Reading an antibody interface on a DUF1934 protein

The target is a DUF1934 domain-containing protein from Limosilactobacillus gastricus, and the sequence used may cover just one domain. The binder is an antibody Fv, with VH and VL each numbered sequentially rather than by an antibody scheme.

Target sequence: MVLQQAVTVEVSSLIRQGNQQEEFAFQEPGQLVQMGNQKRYLRYVERQNELETPIQFRFDQDQVILSRHGQLRSTMVFDQHQATISKYPTVYGVIDLTVRTQDLKVTIDWLRGQGEVWIKYQLLNQGQLLGNYQIKLQFKA

Starting design: VH: EVQLVQSGAEVKKPGESLKISCKGSGYSFTNDYIGWVRQMPGKGLEWMGIIKMSDSKTRYSPSFQGQVTISADKSISTAYLQWSSLKASDTAMYYCARSETDDGYLEFWGQGTLVTVSS VL: DIQMTQSPSSLSASVGDRVTITCRASQSIVIALNWYQQKPGKAPKLLIYAADILESGVPSRFSGSGSGTDFTLTISSLQPEDFATYYCQQSYDYPLTFGQGTKVEVK

Co-folded model of the target and the binder:
Amino acid sequence: MVLQQAVTVEVSSLIRQGNQQEEFAFQEPGQLVQMGNQKRYLRYVERQNELETPIQFRFDQDQVILSRHGQLRSTMVFDQHQATISKYPTVYGVIDLTVRTQDLKVTIDWLRGQGEVWIKYQLLNQGQLLGNYQIKLQFKA
Amino acid sequence: EVQLVQSGAEVKKPGESLKISCKGSGYSFTNDYIGWVRQMPGKGLEWMGIIKMSDSKTRYSPSFQGQVTISADKSISTAYLQWSSLKASDTAMYYCARSETDDGYLEFWGQGTLVTVSS
Amino acid sequence: DIQMTQSPSSLSASVGDRVTITCRASQSIVIALNWYQQKPGKAPKLLIYAADILESGVPSRFSGSGSGTDFTLTISSLQPEDFATYYCQQSYDYPLTFGQGTKVEVK
Repeated sequence: MVLQQAVTVEVSSLIRQGNQQEEFAFQEPGQLVQMGNQKRYLRYVERQNELETPIQFRFDQDQVILSRHGQLRSTMVFDQHQATISKYPTVYGVIDLTVRTQDLKVTIDWLRGQGEVWIKYQLLNQGQLLGNYQIKLQFKA
Repeated sequence: EVQLVQSGAEVKKPGESLKISCKGSGYSFTNDYIGWVRQMPGKGLEWMGIIKMSDSKTRYSPSFQGQVTISADKSISTAYLQWSSLKASDTAMYYCARSETDDGYLEFWGQGTLVTVSS
Repeated sequence: DIQMTQSPSSLSASVGDRVTITCRASQSIVIALNWYQQKPGKAPKLLIYAADILESGVPSRFSGSGSGTDFTLTISSLQPEDFATYYCQQSYDYPLTFGQGTKVEVK
């Protein structure tokens, strides 16, 4: 039983806001972690322009929880059965974003330390659609 | 700004009941967890239990199971810790602390509620 | 229950010193080890979670390391505001448990 493994994480993001579409891809070293009570995590550090942001995905049976630990902490909960709320910091203060998860696929081989995660979601502010987003994670030991 | 504000200090006699509160402000979360931590005078920190605000599911430390009740009113973002019959050994500082997940680390702490139980 | 034992129980140090505090778990907790700072009359403050991740706003002179049963909190150059009591806490399994604390005092 493997409780902690080093992996290489490939991250692809697609952002559609209004008429704009942007794609981002990067690769980071990371860790797969399985703890007591079957808590399961993927951890890596996102590095952009001298900033390091620790990232953690937690994989529950019906949810995926993304935590970003930058200058201000933020958490998003992806749940196909209900919309969730993320408290998001901006220069004008903290706002509530509604997270509507359209697709959530998690396939992880914990023994081989490899997997694929696909998340398609929308963000809304006060009922107004801000954009459509996709995250794809691929990782291998 | 996210804050946890606890009810004020209490001076009680043995056998009396007590309910103290922990109110969150400046946030709204889908997965909001409130834990309670006791610190007896001059002593370390003791985890008492945790509640998930959305559904009021609780877990207690075995040392506190049956000794206290943890509850919540999510409509006012408030968690409670209560005793049906206080003992002198319940004299302590009681902290509430919040996490966005049940990962078990406690990100934000209330200011504490001092409970003094004496004859 | 998972017992957490800190060492030392107290220490004396001067500003500028490198300070090392250890925490040992009675069984493997993988990386589920968190560190808190508590100053007199104040609530605890989260410093480090998941063994080595600094909480937002915590100075970089603080670092954590370890996995399994043995964990270390290091303050690379002690500052006047760092005199406090430090607690480790495991979050691997219920009940969550704290170490007994380490008091860092002025030499």

The site lies mostly on the target's strands. It includes basic residues (Lys39, Arg43, Arg58, Arg73, Lys87), nonpolar ones (Val33, Met35, Ile65) and loop residues such as Gly36, Asn37 and Gly70. All structures and outcomes here are computational predictions, and no effect on binding has been measured experimentally. Each variant is compared with the baseline, the best design so far.

VL Tyr94, in CDR-L3, makes no consistent contact with the target, so what happens with Y94H? The variant ranks lower and is not carried forward. Its model gives no reliable binding arrangement. The contacts do not explain this, though the tyrosine may support the loop or the pairing of VH and VL.

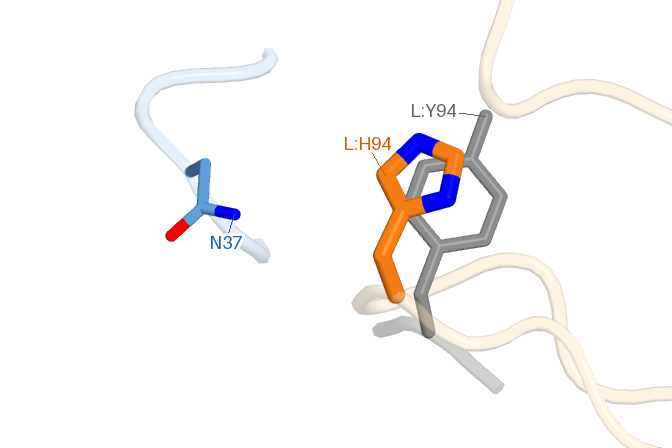
VL Y94H is shown with target Asn37; in all close-ups the old side chain is gray, the new one orange and target residues blue. Only one of the repeated predictions is pictured each time, with dashes for its possible hydrogen bonds; some don't hold up in repeat predictions, and the text doesn't count them.

What about VL S56I, at a CDR-L2 serine that hydrogen bonds to the backbone of target Gly70? The change is predicted to be tolerated, ranking about level with the baseline, and serine stays. Isoleucine gives up the hydrogen bond and rests against target Arg73 instead. One modest contact seems to compensate for the other.

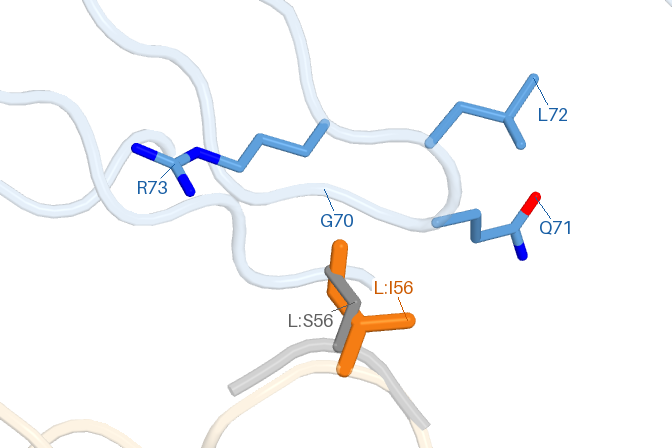
VL S56I is shown with target Gly70, Gln71, Leu72 and Arg73.

VH Asp103, in CDR-H3, forms a salt bridge with target Arg58, hydrogen bonds to Tyr41 and Gln56, and lies against the Tyr41 ring. How does D103Q fare? It ranks lower, and the complex can no longer be modeled with confidence. Glutamine can still form hydrogen bonds, but it is longer and neutral, so it probably cannot replace a compact carboxylate beside the arginine.

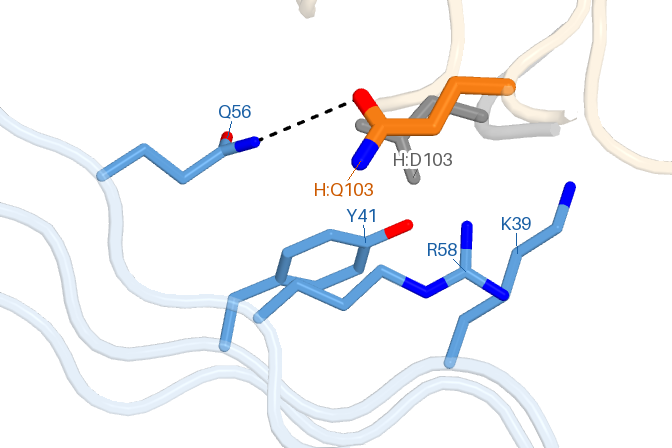
VH D103Q is shown with target Lys39, Tyr41, Gln56 and Arg58.

What does VL Y92W do in CDR-L3, where the tyrosine leans on target Met35 and Gly36? This change is predicted to be damaging. No dependable pose emerges, so the tryptophan's contacts are unknown. Its larger double ring may fit poorly so close to the target's backbone.

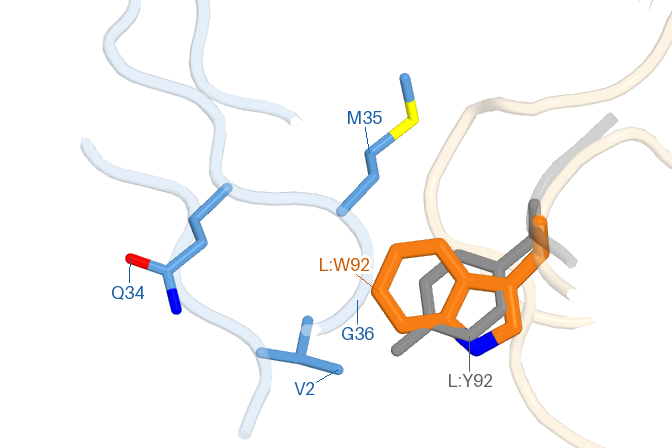
VL Y92W is shown with target Val2, Gln34, Met35 and Gly36.

VH Tyr27, in CDR-H1, lies against target Lys87. What follows from Y27G? The variant ranks higher and becomes the baseline. Glycine only grazes target Lys87 and Asp96, but the backbone of neighboring VH Ser28 gains a hydrogen bond to Asp96. Farther away, VL Tyr92 gains hydrogen bonds with target Gly36 and Asn37. Removing the ring plausibly lets the loop settle closer and the whole Fv adjust its seating.

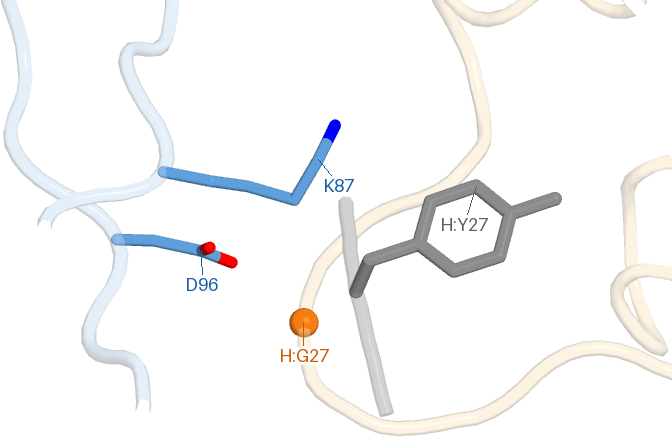
VH Y27G is shown with target Lys87 and Asp96.

Next door, VH Ser28 now uses its backbone to hydrogen bond with target Lys87 and Asp96. How does S28E compare? It ranks below the baseline, so serine is kept. Glutamate retains the bond to Lys87 and touches target Ile85, but loses the bond to Asp96 and brings a negative charge close to that aspartate. Repulsion is the likely cost.

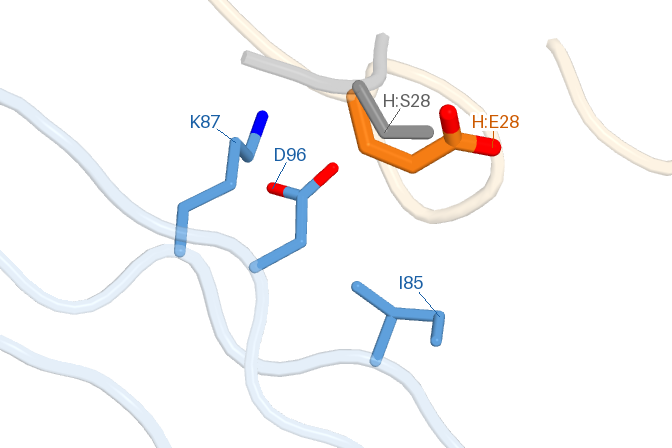
VH S28E is shown with target Ile85, Lys87 and Asp96.

VH Asp102, in CDR-H3, forms salt bridges with target Lys39 and Arg58, plus a backbone hydrogen bond to Lys39. What is the effect of D102L? The prediction is that it is severely damaging, and the model finds no convincing placement for the Fv. Leucine has a similar branched shape but no charge, so it would presumably leave two basic groups facing a hydrocarbon.

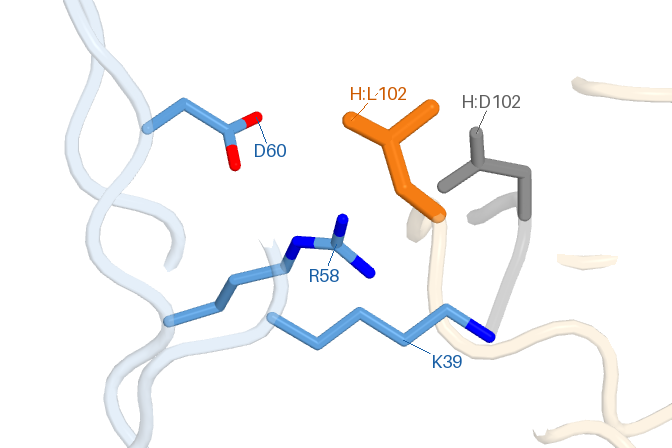
VH D102L is shown with target Lys39, Arg58 and Asp60.

Where does VL V30G land, given that this CDR-L1 valine touches target Leu3? It ranks lower. Glycine makes only faint contact with target Val2. The backbone hydrogen bond from VL Ala50 to target Arg43 disappears, as do the bonds from VL Tyr92 to target Gly36 and Asn37. The valine seems to act as a small nonpolar prop that helps position VL.

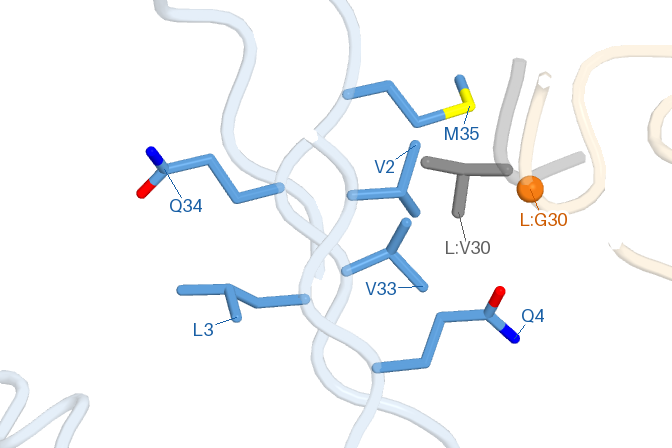
VL V30G is shown with target Val2, Leu3, Gln4, Val33 and Met35.

VH Asp103 still engages target Tyr41, Gln56 and Arg58. What happens with D103S? The variant ranks far below the baseline, and its binding arrangement is too uncertain to read. Serine is shorter than aspartate and glutamine is longer, but both are neutral and both rank lower. That points to the negative charge as the feature that polarity alone cannot replace.

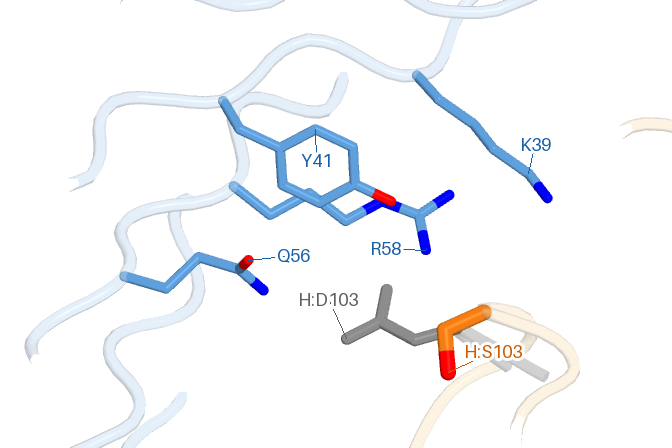
VH D103S is shown with target Lys39, Tyr41, Gln56 and Arg58.

VH Glu107, in CDR-H3, lies against target Arg73 and forms a salt bridge with it. What comes of E107D, which is one methylene shorter? It is predicted to be strongly advantageous and joins Y27G in the baseline. Aspartate keeps both interactions with Arg73, so the local contacts do not explain the gain. Elsewhere, VH Asp103 gains a salt bridge with target Lys39 while losing its bond to Gln56, and VH Thr101 picks up contact with target Ile65. VL Val30 shifts from target Leu3 to Val2, and VL Ile53 leaves target Pro54. The shorter link may seat CDR-H3 more favorably.

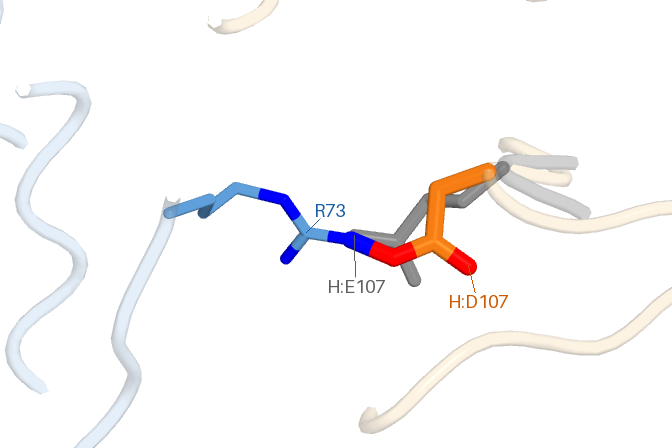
VH E107D is shown with target Arg73.

What does VH T101R bring to the CDR-H3 position that rests on target Ile65? The variant ranks lower. Arginine keeps that contact, touches target Arg58, and adds a salt bridge with Asp60 and a hydrogen bond to Gln63. The backbone of VL Ser91 also bonds to target Lys39. However, VH Ser28 loses its bonds to target Lys87 and Asp96, and VH Asp32 loses its salt bridge with Lys87. The long side chain appears to win local contacts at the expense of CDR-H1.

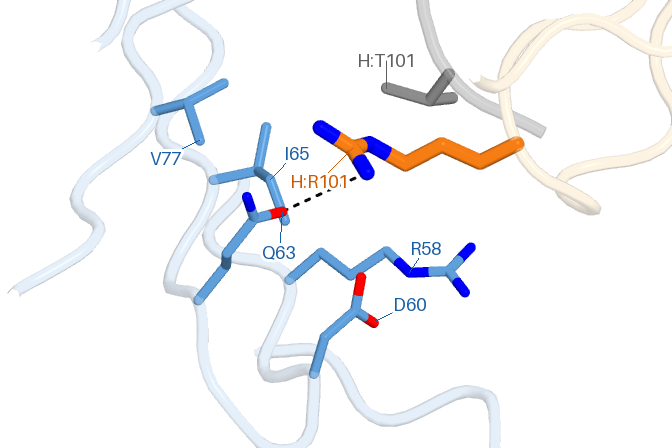
VH T101R is shown with target Arg58, Asp60, Gln63, Ile65 and Val77.

VH Asp107 now touches and pairs with target Arg73. How does D107Y turn out? This change is predicted to be damaging, and aspartate stays. Tyrosine still lies against the arginine, but the salt bridge is gone. VL Ile53 trades target Gln56 for Arg43 and Pro54, and VL Tyr92 slips off target Asn37. Taken with the glutamate comparison, this suggests that both charge and short reach matter here.

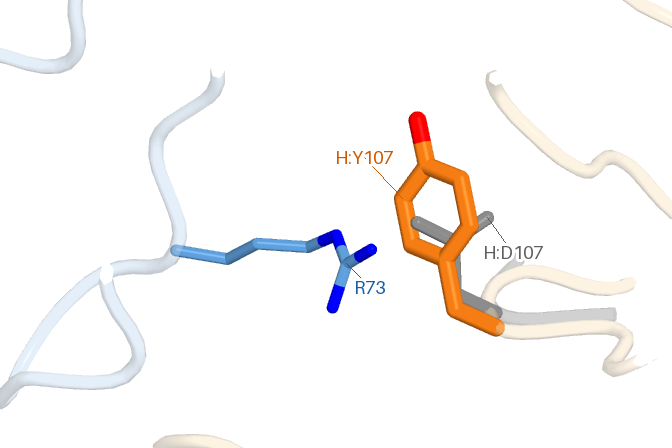
VH D107Y is shown with target Arg73.

In the current baseline, VL Val30 sits against target Val2, Gln4 and Met35. What happens with V30R? It ranks much lower, and no trustworthy pose is obtained. A long, charged side chain is probably hard to accommodate on this largely nonpolar patch. Since glycine also ranks lower, the position seems to favor moderate hydrophobic bulk.

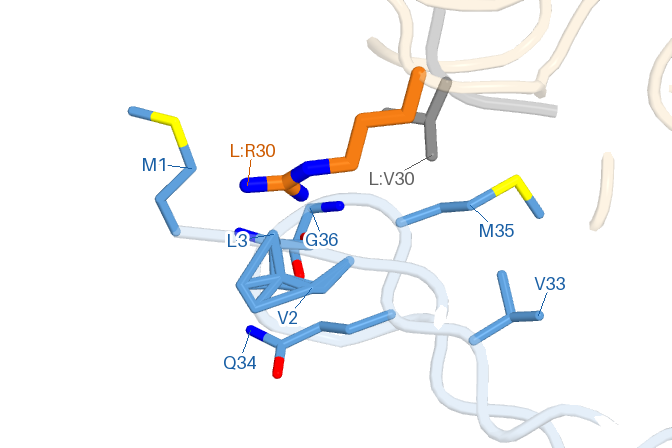
VL V30R is shown with target Met1, Val2, Leu3, Val33 and Met35.

VH Asp32, in CDR-H1, forms a salt bridge with target Lys87. What does D32M do? A heavily damaging effect is predicted, and the baseline stands. Methionine finds no stable partner on the target, and VH Asp102 and Asp103 both lose their salt bridges with target Lys39. VL Ile31 gains contact with target Met35, and VH Arg98 no longer sits near the like-charged Lys87, but these evidently do not compensate. Asp32 may help hold VH in register beyond its own loop.

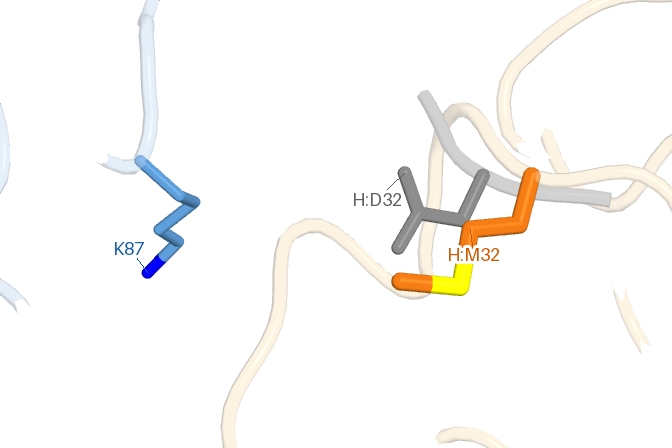
VH D32M is shown with target Lys87.

The best design overall carries VH Y27G and VH E107D, with VL unchanged. It ranks far higher than the starting design, although its predicted interface is only moderately confident.

Final design: VH: EVQLVQSGAEVKKPGESLKISCKGSGGSFTNDYIGWVRQMPGKGLEWMGIIKMSDSKTRYSPSFQGQVTISADKSISTAYLQWSSLKASDTAMYYCARSETDDGYLDFWGQGTLVTVSS VL: DIQMTQSPSSLSASVGDRVTITCRASQSIVIALNWYQQKPGKAPKLLIYAADILESGVPSRFSGSGSGTDFTLTISSLQPEDFATYYCQQSYDYPLTFGQGTKVEVK

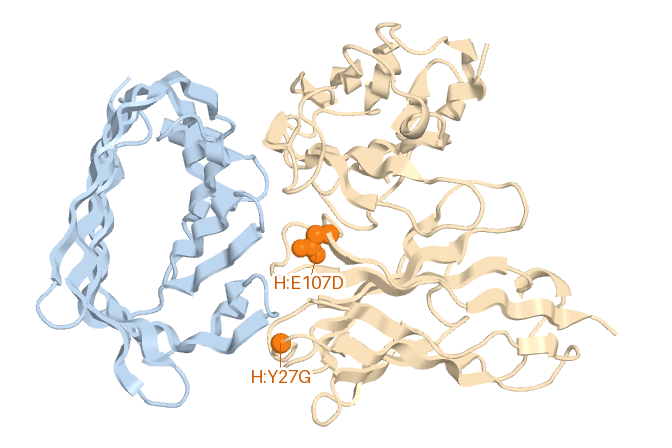
The final complex is shown with the target in pale blue, the binder in pale orange and the side chains that differ from the start as orange spheres.

What, then, does this target want from a binder? Above all, the predictions favor short acidic side chains placed against its basic residues. VH Asp102 and Asp103 meet target Lys39 and Arg58, VH Asp107 meets Arg73, and VH Asp32 meets Lys87. Every neutral replacement tried at these positions ranks lower. VH Glu100, VL Asp52 and VL Glu55 add modeled salt bridges, but their importance is untested.

Around those charges, the predictions favor glycine over tyrosine at VH 27, serine at VH 28 beside target Asp96, and compact threonine at VH 101 against target Ile65. On VL they favor valine at 30 and tyrosine at 92, both by target Met35, and keeping tyrosine at 94 despite its lack of steady contact. VL 56 accepts serine or isoleucine. They argue against an acid next to target Asp96, arginine at VL 30 or VH 101, tryptophan at VL 92, and stripping VL 30 of its side chain. A change that adds contacts in one place is worth keeping only if the rest of the interface holds.